Client: The target is a glutaredoxin family protein from Flavobacteriales.

Target sequence: MKPLIEKLLLEDATIHKVKYDKEWFYNLDDIAFYLKEDLSEVDFIHLPMLIFDEEEIVKCSTFEEIQRGRKEAK

Starting nanobody: EVQLVESGGGLVQPGGSLTLSCAASGFTYGRSAMAWYRQAPGKKRELVAGVAIRGSTYYMDSVKGRFTISRDNAKNSVYLQMNSLRAEDTAVYYCAAFVRGDGLVIYWGQGTLVTVSS

Structure prediction before any mutation:
Amino acid sequence: MKPLIEKLLLEDATIHKVKYDKEWFYNLDDIAFYLKEDLSEVDFIHLPMLIFDEEEIVKCSTFEEIQRGRKEAK
Amino acid sequence: EVQLVESGGGLVQPGGSLTLSCAASGFTYGRSAMAWYRQAPGKKRELVAGVAIRGSTYYMDSVKGRFTISRDNAKNSVYLQMNSLRAEDTAVYYCAAFVRGDGLVIYWGQGTLVTVSS
């Protein structure tokens, strides 16, 4: 598995994210593209994000939830 | 502050239709994206349909073609037209408003029960 470091995700403008309930949530499609991994088993919620100045409702998860879902694959 | 009032829930036969309405008040936050979520007993609350401020819509796969979300921005209201209802659509439906400030805040309605049963 490619190592994932949250500070790098926060600094990467191509990974859309929003702060909700005191936590950062990341667009799962962006993370899947960044990692070249299938994240279909990662628990998510839907939140609106600004993507190219348009509001989109997308699947997203916290860093902790993403790492948990990646490790639970087999 | 934003308050959300849902209406339109009830008992309906399979194949029937219902229209849910949600009126938001507390306009000091301006317009926001709106959504309908639902929660069946023993399940997580899940997004059913959403509509962005500019009108882009989202639907969960199981309701595409059967449900239609719409909004009236002048009234800050959102509607969910539910057609071809199935037993698995039975749930409490919650209206949600997404408000941006220092982070994102979700305001929830109290919910309206939809029961699809013979």

Consultant: All structures and binding effects here come from computed models of the complex, not from measurements.

Client: What do Y58S and I106W do to the nanobody?

Consultant: Tyr58 in CDR2 and Ile106 in CDR3 have no assignable partners, since the starting design cannot be placed reliably. The pair is predicted to destabilize the complex. The variant's placement is also uncertain, so contacts cannot explain why.

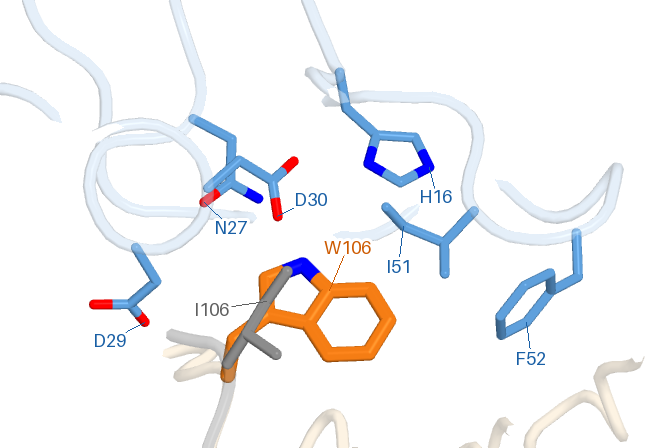
I106W near target His16, Asn27 and Phe52, with the old binder overlaid on the new pose (old side chain gray, new orange, target residues blue). Dashes in these pictures mark polar contacts in a single prediction; the text follows the consensus of the predictions, so the two can differ.

Client: And Y29F with I53T?

Consultant: Tyr29 in CDR1 and Ile53 in CDR2 likewise lack trustworthy contacts. The modelled interaction gets much stronger, making this variant the incumbent. Thr53 hydrogen-bonds to target Glu55 through both backbone and side chain, while Phe29 has no consistent partner. A hydroxyl plausibly suits that carboxylate, though neither substitution is tested alone.

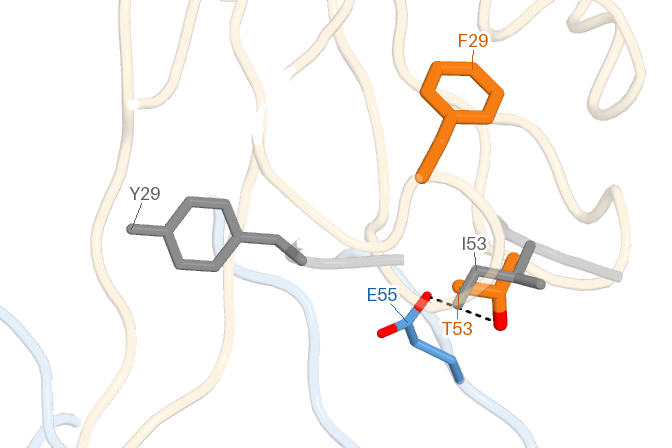
I53T and Y29F, shown with target Glu55.

Client: What about I106L?

Consultant: In the incumbent, Ile106 rests against target Tyr20. Leucine is predicted to destabilize the complex greatly, leaving no dependable pose. Both side chains are hydrophobic and equally large, so branching may matter.

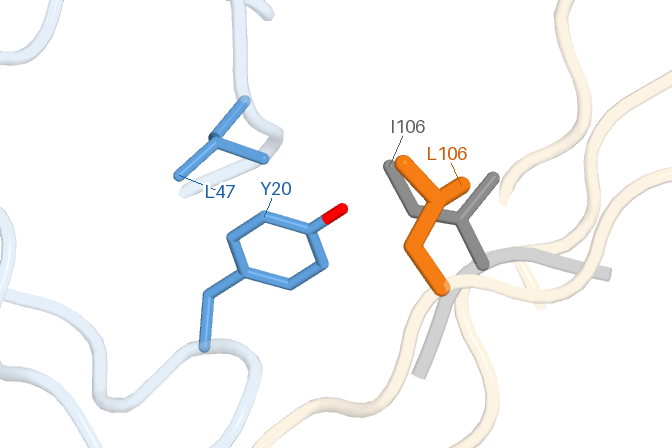
I106L beside target Tyr20 and Leu47.

Client: How do F98L and R100Y fare in CDR3?

Consultant: Phe98 lies against target Leu47 and Pro48. Arg100 forms a salt bridge with target Glu55 and a hydrogen bond to the target's Pro48 backbone. The modelled interaction becomes far weaker, and the placement uncertain. Losing the ring at 98, the charge at 100, or both could be responsible.

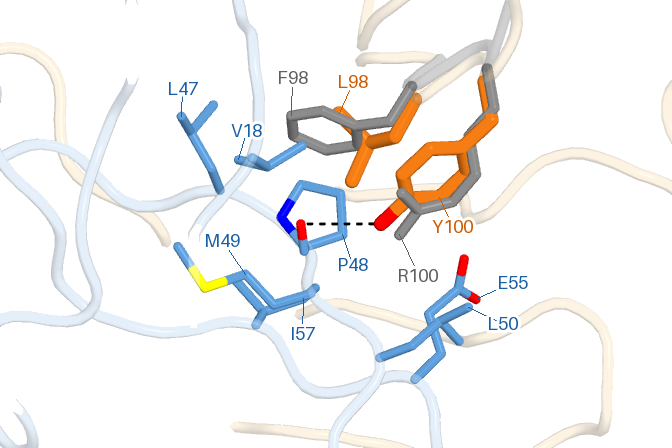
F98L and R100Y with target Leu47, Pro48 and Glu55.

Client: What happens with G50Y and T53V in CDR2?

Consultant: Gly50 only grazes target Ile57, and Thr53 hydrogen-bonds to target Glu55. The prediction is a large destabilization. The binder shifts, with Tyr50 contacting target Pro48 and Ile57 and hydrogen-bonding to Glu55, while Val53 has no lasting contact. The new ring may displace the binder, and valine lacks threonine's hydroxyl.

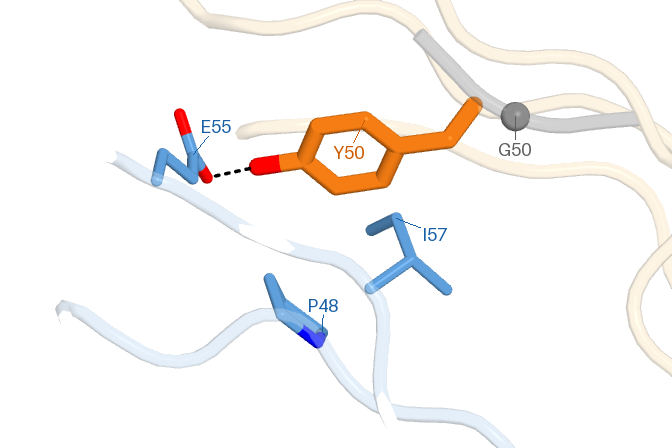
G50Y among target Pro48, Glu55 and Ile57.

Client: And R100W alone?

Consultant: This replaces the arginine that engages target Glu55 and the Pro48 backbone. The modelled interaction weakens sharply. Tryptophan touches target Val18 and Pro48 and hydrogen-bonds to Glu55, but these contacts apparently cannot replace a charge pair.

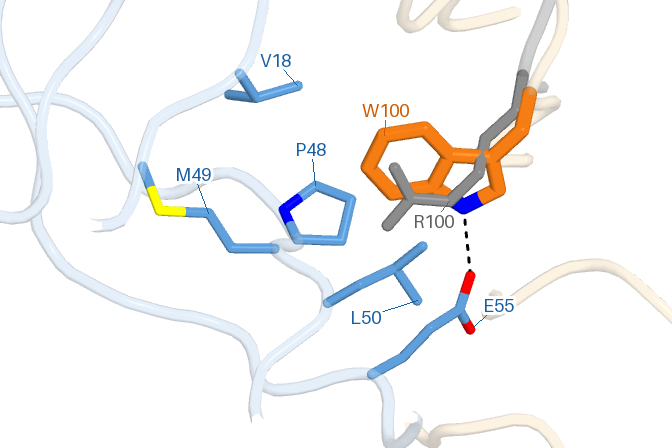
R100W near target Val18, Pro48 and Glu55.

Client: What of A33G with I106T?

Consultant: Ala33 in CDR1 sits against target Pro48, and Ile106 against target Tyr20. Together the substitutions are predicted to destabilize the complex severely, and no reliable arrangement emerges. Each removes nonpolar surface, so either could loosen the fit.

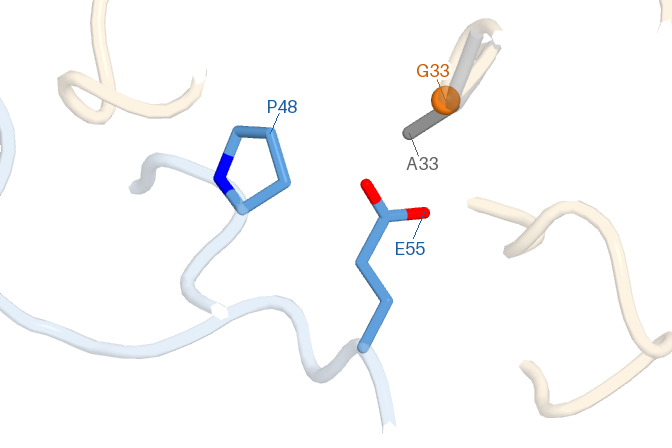
A33G with target Pro48 and Glu55, the variant overlaid on the earlier pose.

Client: How does A52K compare?

Consultant: Ala52 in CDR2 lies against target Glu55. With lysine, the modelled interaction gets weaker. Despite its positive charge, Lys52 finds no steady partner, and the binder moves, separating its Thr53 from target Glu55 and its Ala33 from target Pro48. There is probably too little room for a long side chain.

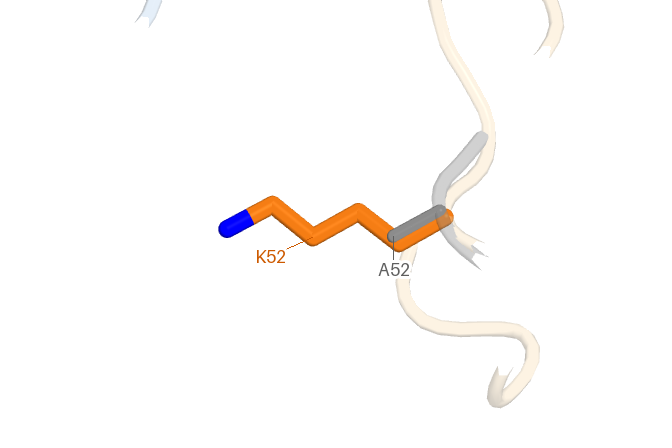
A52K, with the old binder superimposed on the new pose and no target residue close enough to draw.

Client: What about Y58Q plus G103W?

Consultant: Tyr58 contacts target His46 and Ile57, hydrogen-bonding to the histidine, while Gly103 in CDR3 brushes target Lys19. The modelled interaction is much weaker. Gln58 holds target Ile57, including its backbone, and Trp103 leans on target Lys19. However, position 58 loses target His46, and Thr53 releases target Glu55. Those losses may outweigh the gains.

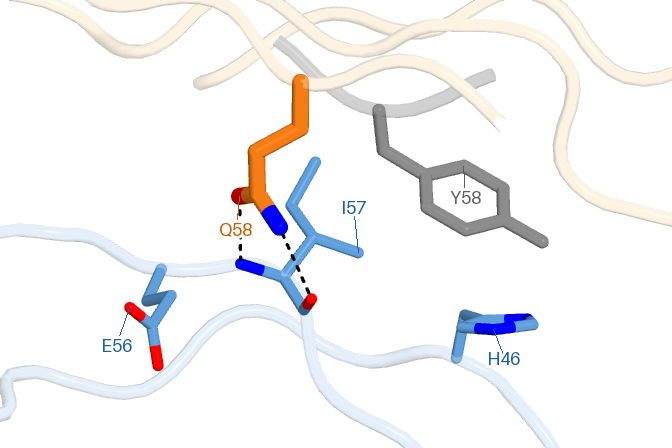
Y58Q beside target His46, Glu56 and Ile57.

Client: And A33L with I106E?

Consultant: Ala33 and Ile106 meet target Pro48 and Tyr20, respectively. A large destabilization is predicted, without a credible pose. Leucine might crowd the proline, or glutamate might put a charge where nonpolar packing is preferred.

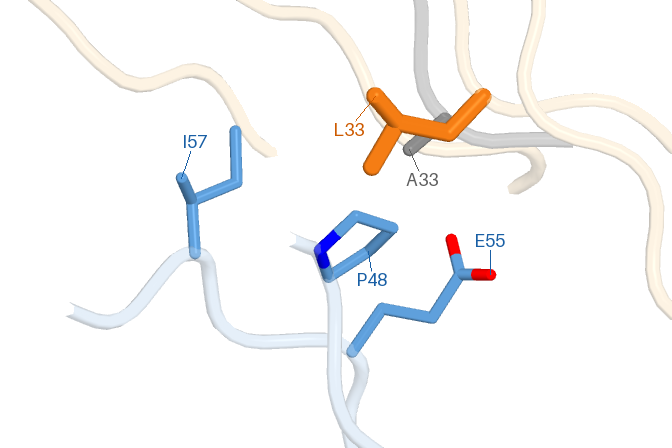
A33L near target Pro48, Glu55 and Ile57.

Client: What does R100K do?

Consultant: Arg100 reaches both Glu55 and the Pro48 backbone on the target. Lysine makes the modelled interaction far weaker, and the binder cannot be placed confidently. Charge alone seems insufficient, perhaps because arginine's longer reach and branched guanidinium group matter too.

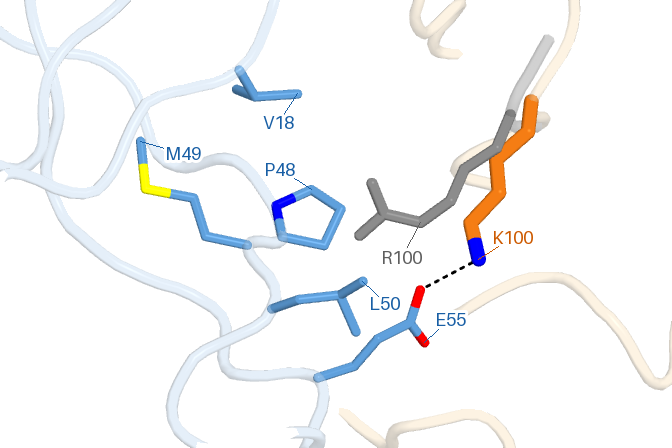
R100K with target Pro48, Met49 and Glu55.

Client: How about F98I with G103Y?

Consultant: Phe98 covers target Leu47 and Pro48, whereas Gly103 scarcely meets target Lys19. This variant is predicted to destabilize the complex greatly, and its pose is unresolved. As with leucine at 98, losing the aromatic ring may hurt, but added bulk at 103 could too.

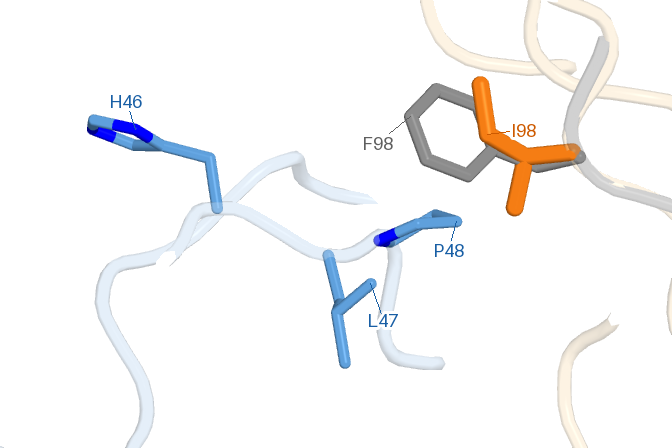
F98I by target His46, Leu47 and Pro48, the variant superimposed on the earlier pose.

Client: And A52W?

Consultant: Here the alanine touching target Glu55 becomes tryptophan. The modelled interaction gets much weaker, with no trustworthy contacts to inspect. Crowding is the likely cause, consistent with the lysine result.

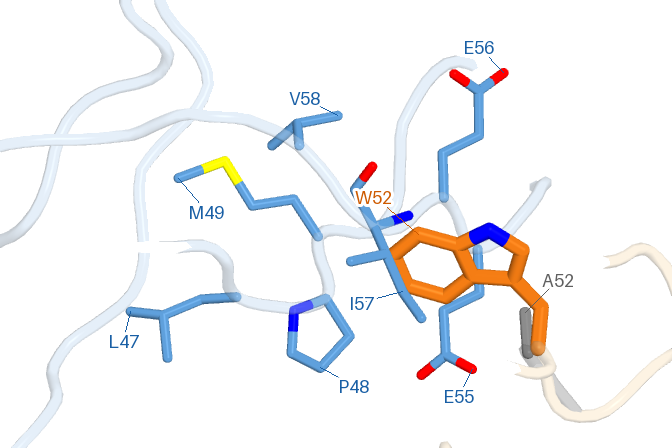
A52W near target Pro48, Glu55 and Ile57, with the variant placed on the earlier pose.

Client: What comes of A52L and Y58E together?

Consultant: Ala52 adjoins target Glu55, and Tyr58 spans target His46 and Ile57. The pair is predicted to destabilize the complex. Leu52 touches target Glu55 and Ile57, while Glu58 contacts that isoleucine and bonds to its backbone. Position 58 no longer holds target His46, and Ala33 leaves target Pro48, which may explain the decline.

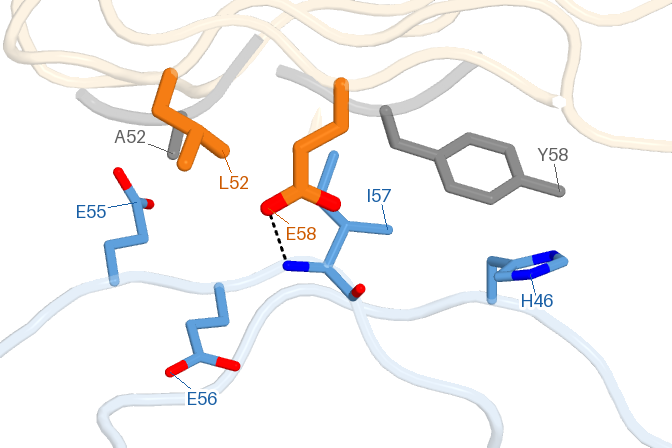
A52L and Y58E with target His46, Glu55 and Ile57.

Client: What about R54G?

Consultant: Arg54 in CDR2 forms a salt bridge with target Glu54. With glycine, the modelled interaction gets stronger, and this variant becomes the incumbent, retaining Y29F and I53T. Gly54 has no persistent target contact, so contacts do not explain the gain. Glycine might let the loop bend more comfortably.

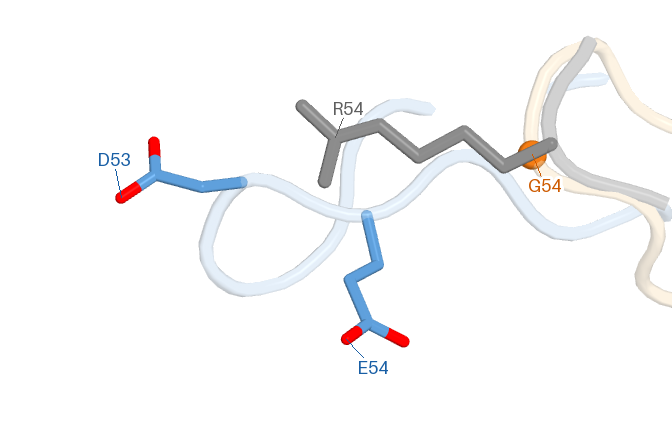
R54G near target Asp53 and Glu54.

Client: How does G50H fare?

Consultant: Gly50 makes only glancing contact with target Ile57. Histidine is predicted to destabilize the complex severely. It packs against that isoleucine, but the binder shifts, parting its Ala33 from target Pro48 and its Ala52 from target Glu55. Like the tyrosine variant, this suggests that a ring at 50 obstructs close approach.

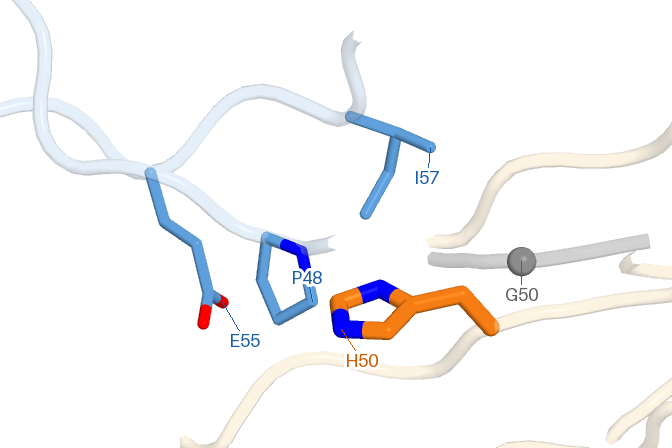
G50H among target Pro48, Glu55 and Ile57.

Client: And A33S with Y58D?

Consultant: Ala33 touches target Pro48, and Tyr58 engages target His46 and Ile57. The modelled interaction weakens. Ser33 contacts target Pro48 and Ile57 and hydrogen-bonds to Glu55, but the binder's Thr53 loses its bonds to that glutamate. Asp58 hardly reaches target Ile57. Competition for the glutamate or loss of the tyrosine ring could be responsible.

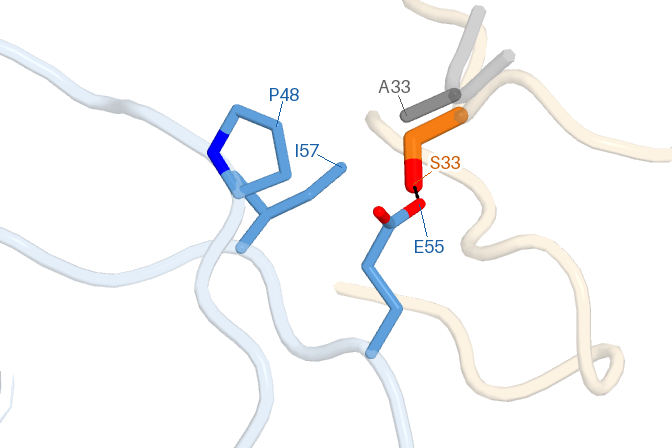
A33S beside target Pro48, Glu55 and Ile57.

Client: Which design ranks highest overall?

Consultant: The one carrying Y29F, I53T and R54G. Its modelled interaction is far stronger than the starting design's, although confidence in its interface is only moderate.

Final nanobody: EVQLVESGGGLVQPGGSLTLSCAASGFTFGRSAMAWYRQAPGKKRELVAGVATGGSTYYMDSVKGRFTISRDNAKNSVYLQMNSLRAEDTAVYYCAAFVRGDGLVIYWGQGTLVTVSS

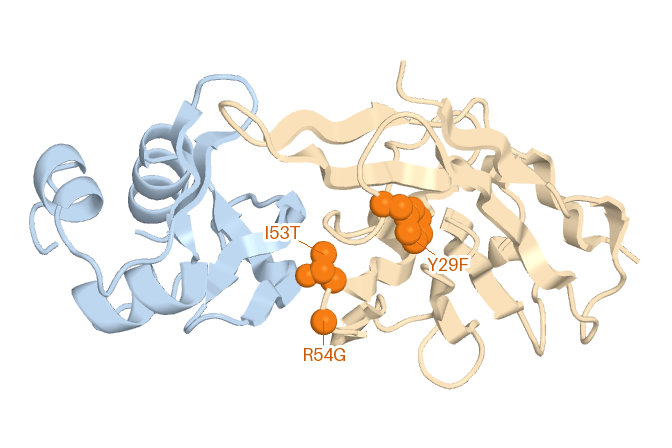
The whole final complex, with the target pale blue, the binder pale orange and side chains that differ from the start as orange spheres.

Client: So what does this target want from a binder?

Consultant: The predictions favor close nonpolar packing against the target's strands, with polar partners for its Glu55. That glutamate is served by the binder's Thr53 hydroxyl and Arg100 salt bridge, and even lysine is a poor replacement for the arginine.

In CDR3, they favor aromatic Phe98 against target Leu47 and Pro48, and branched Ile106 against target Tyr20. The binder's Leu104 contacts target Val18, Tyr20, Leu47 and Pro48 and pairs backbone to backbone with Lys19. Elsewhere, the binder's Tyr58 covers target His46 and Ile57, and its framework Leu47 also meets that histidine. Neither binder leucine is varied, and positions 33, 53, 58 and 98 change only alongside others, so those preferences are less certain.

Small binder residues are favored where the surfaces come close: Ala33, Gly50 and Ala52. The predictions argue against bulk at 50 or 52 and prefer glycine to arginine at 54. They also disfavor variants that gain new contacts while disturbing the existing fit around target Pro48 and Glu55.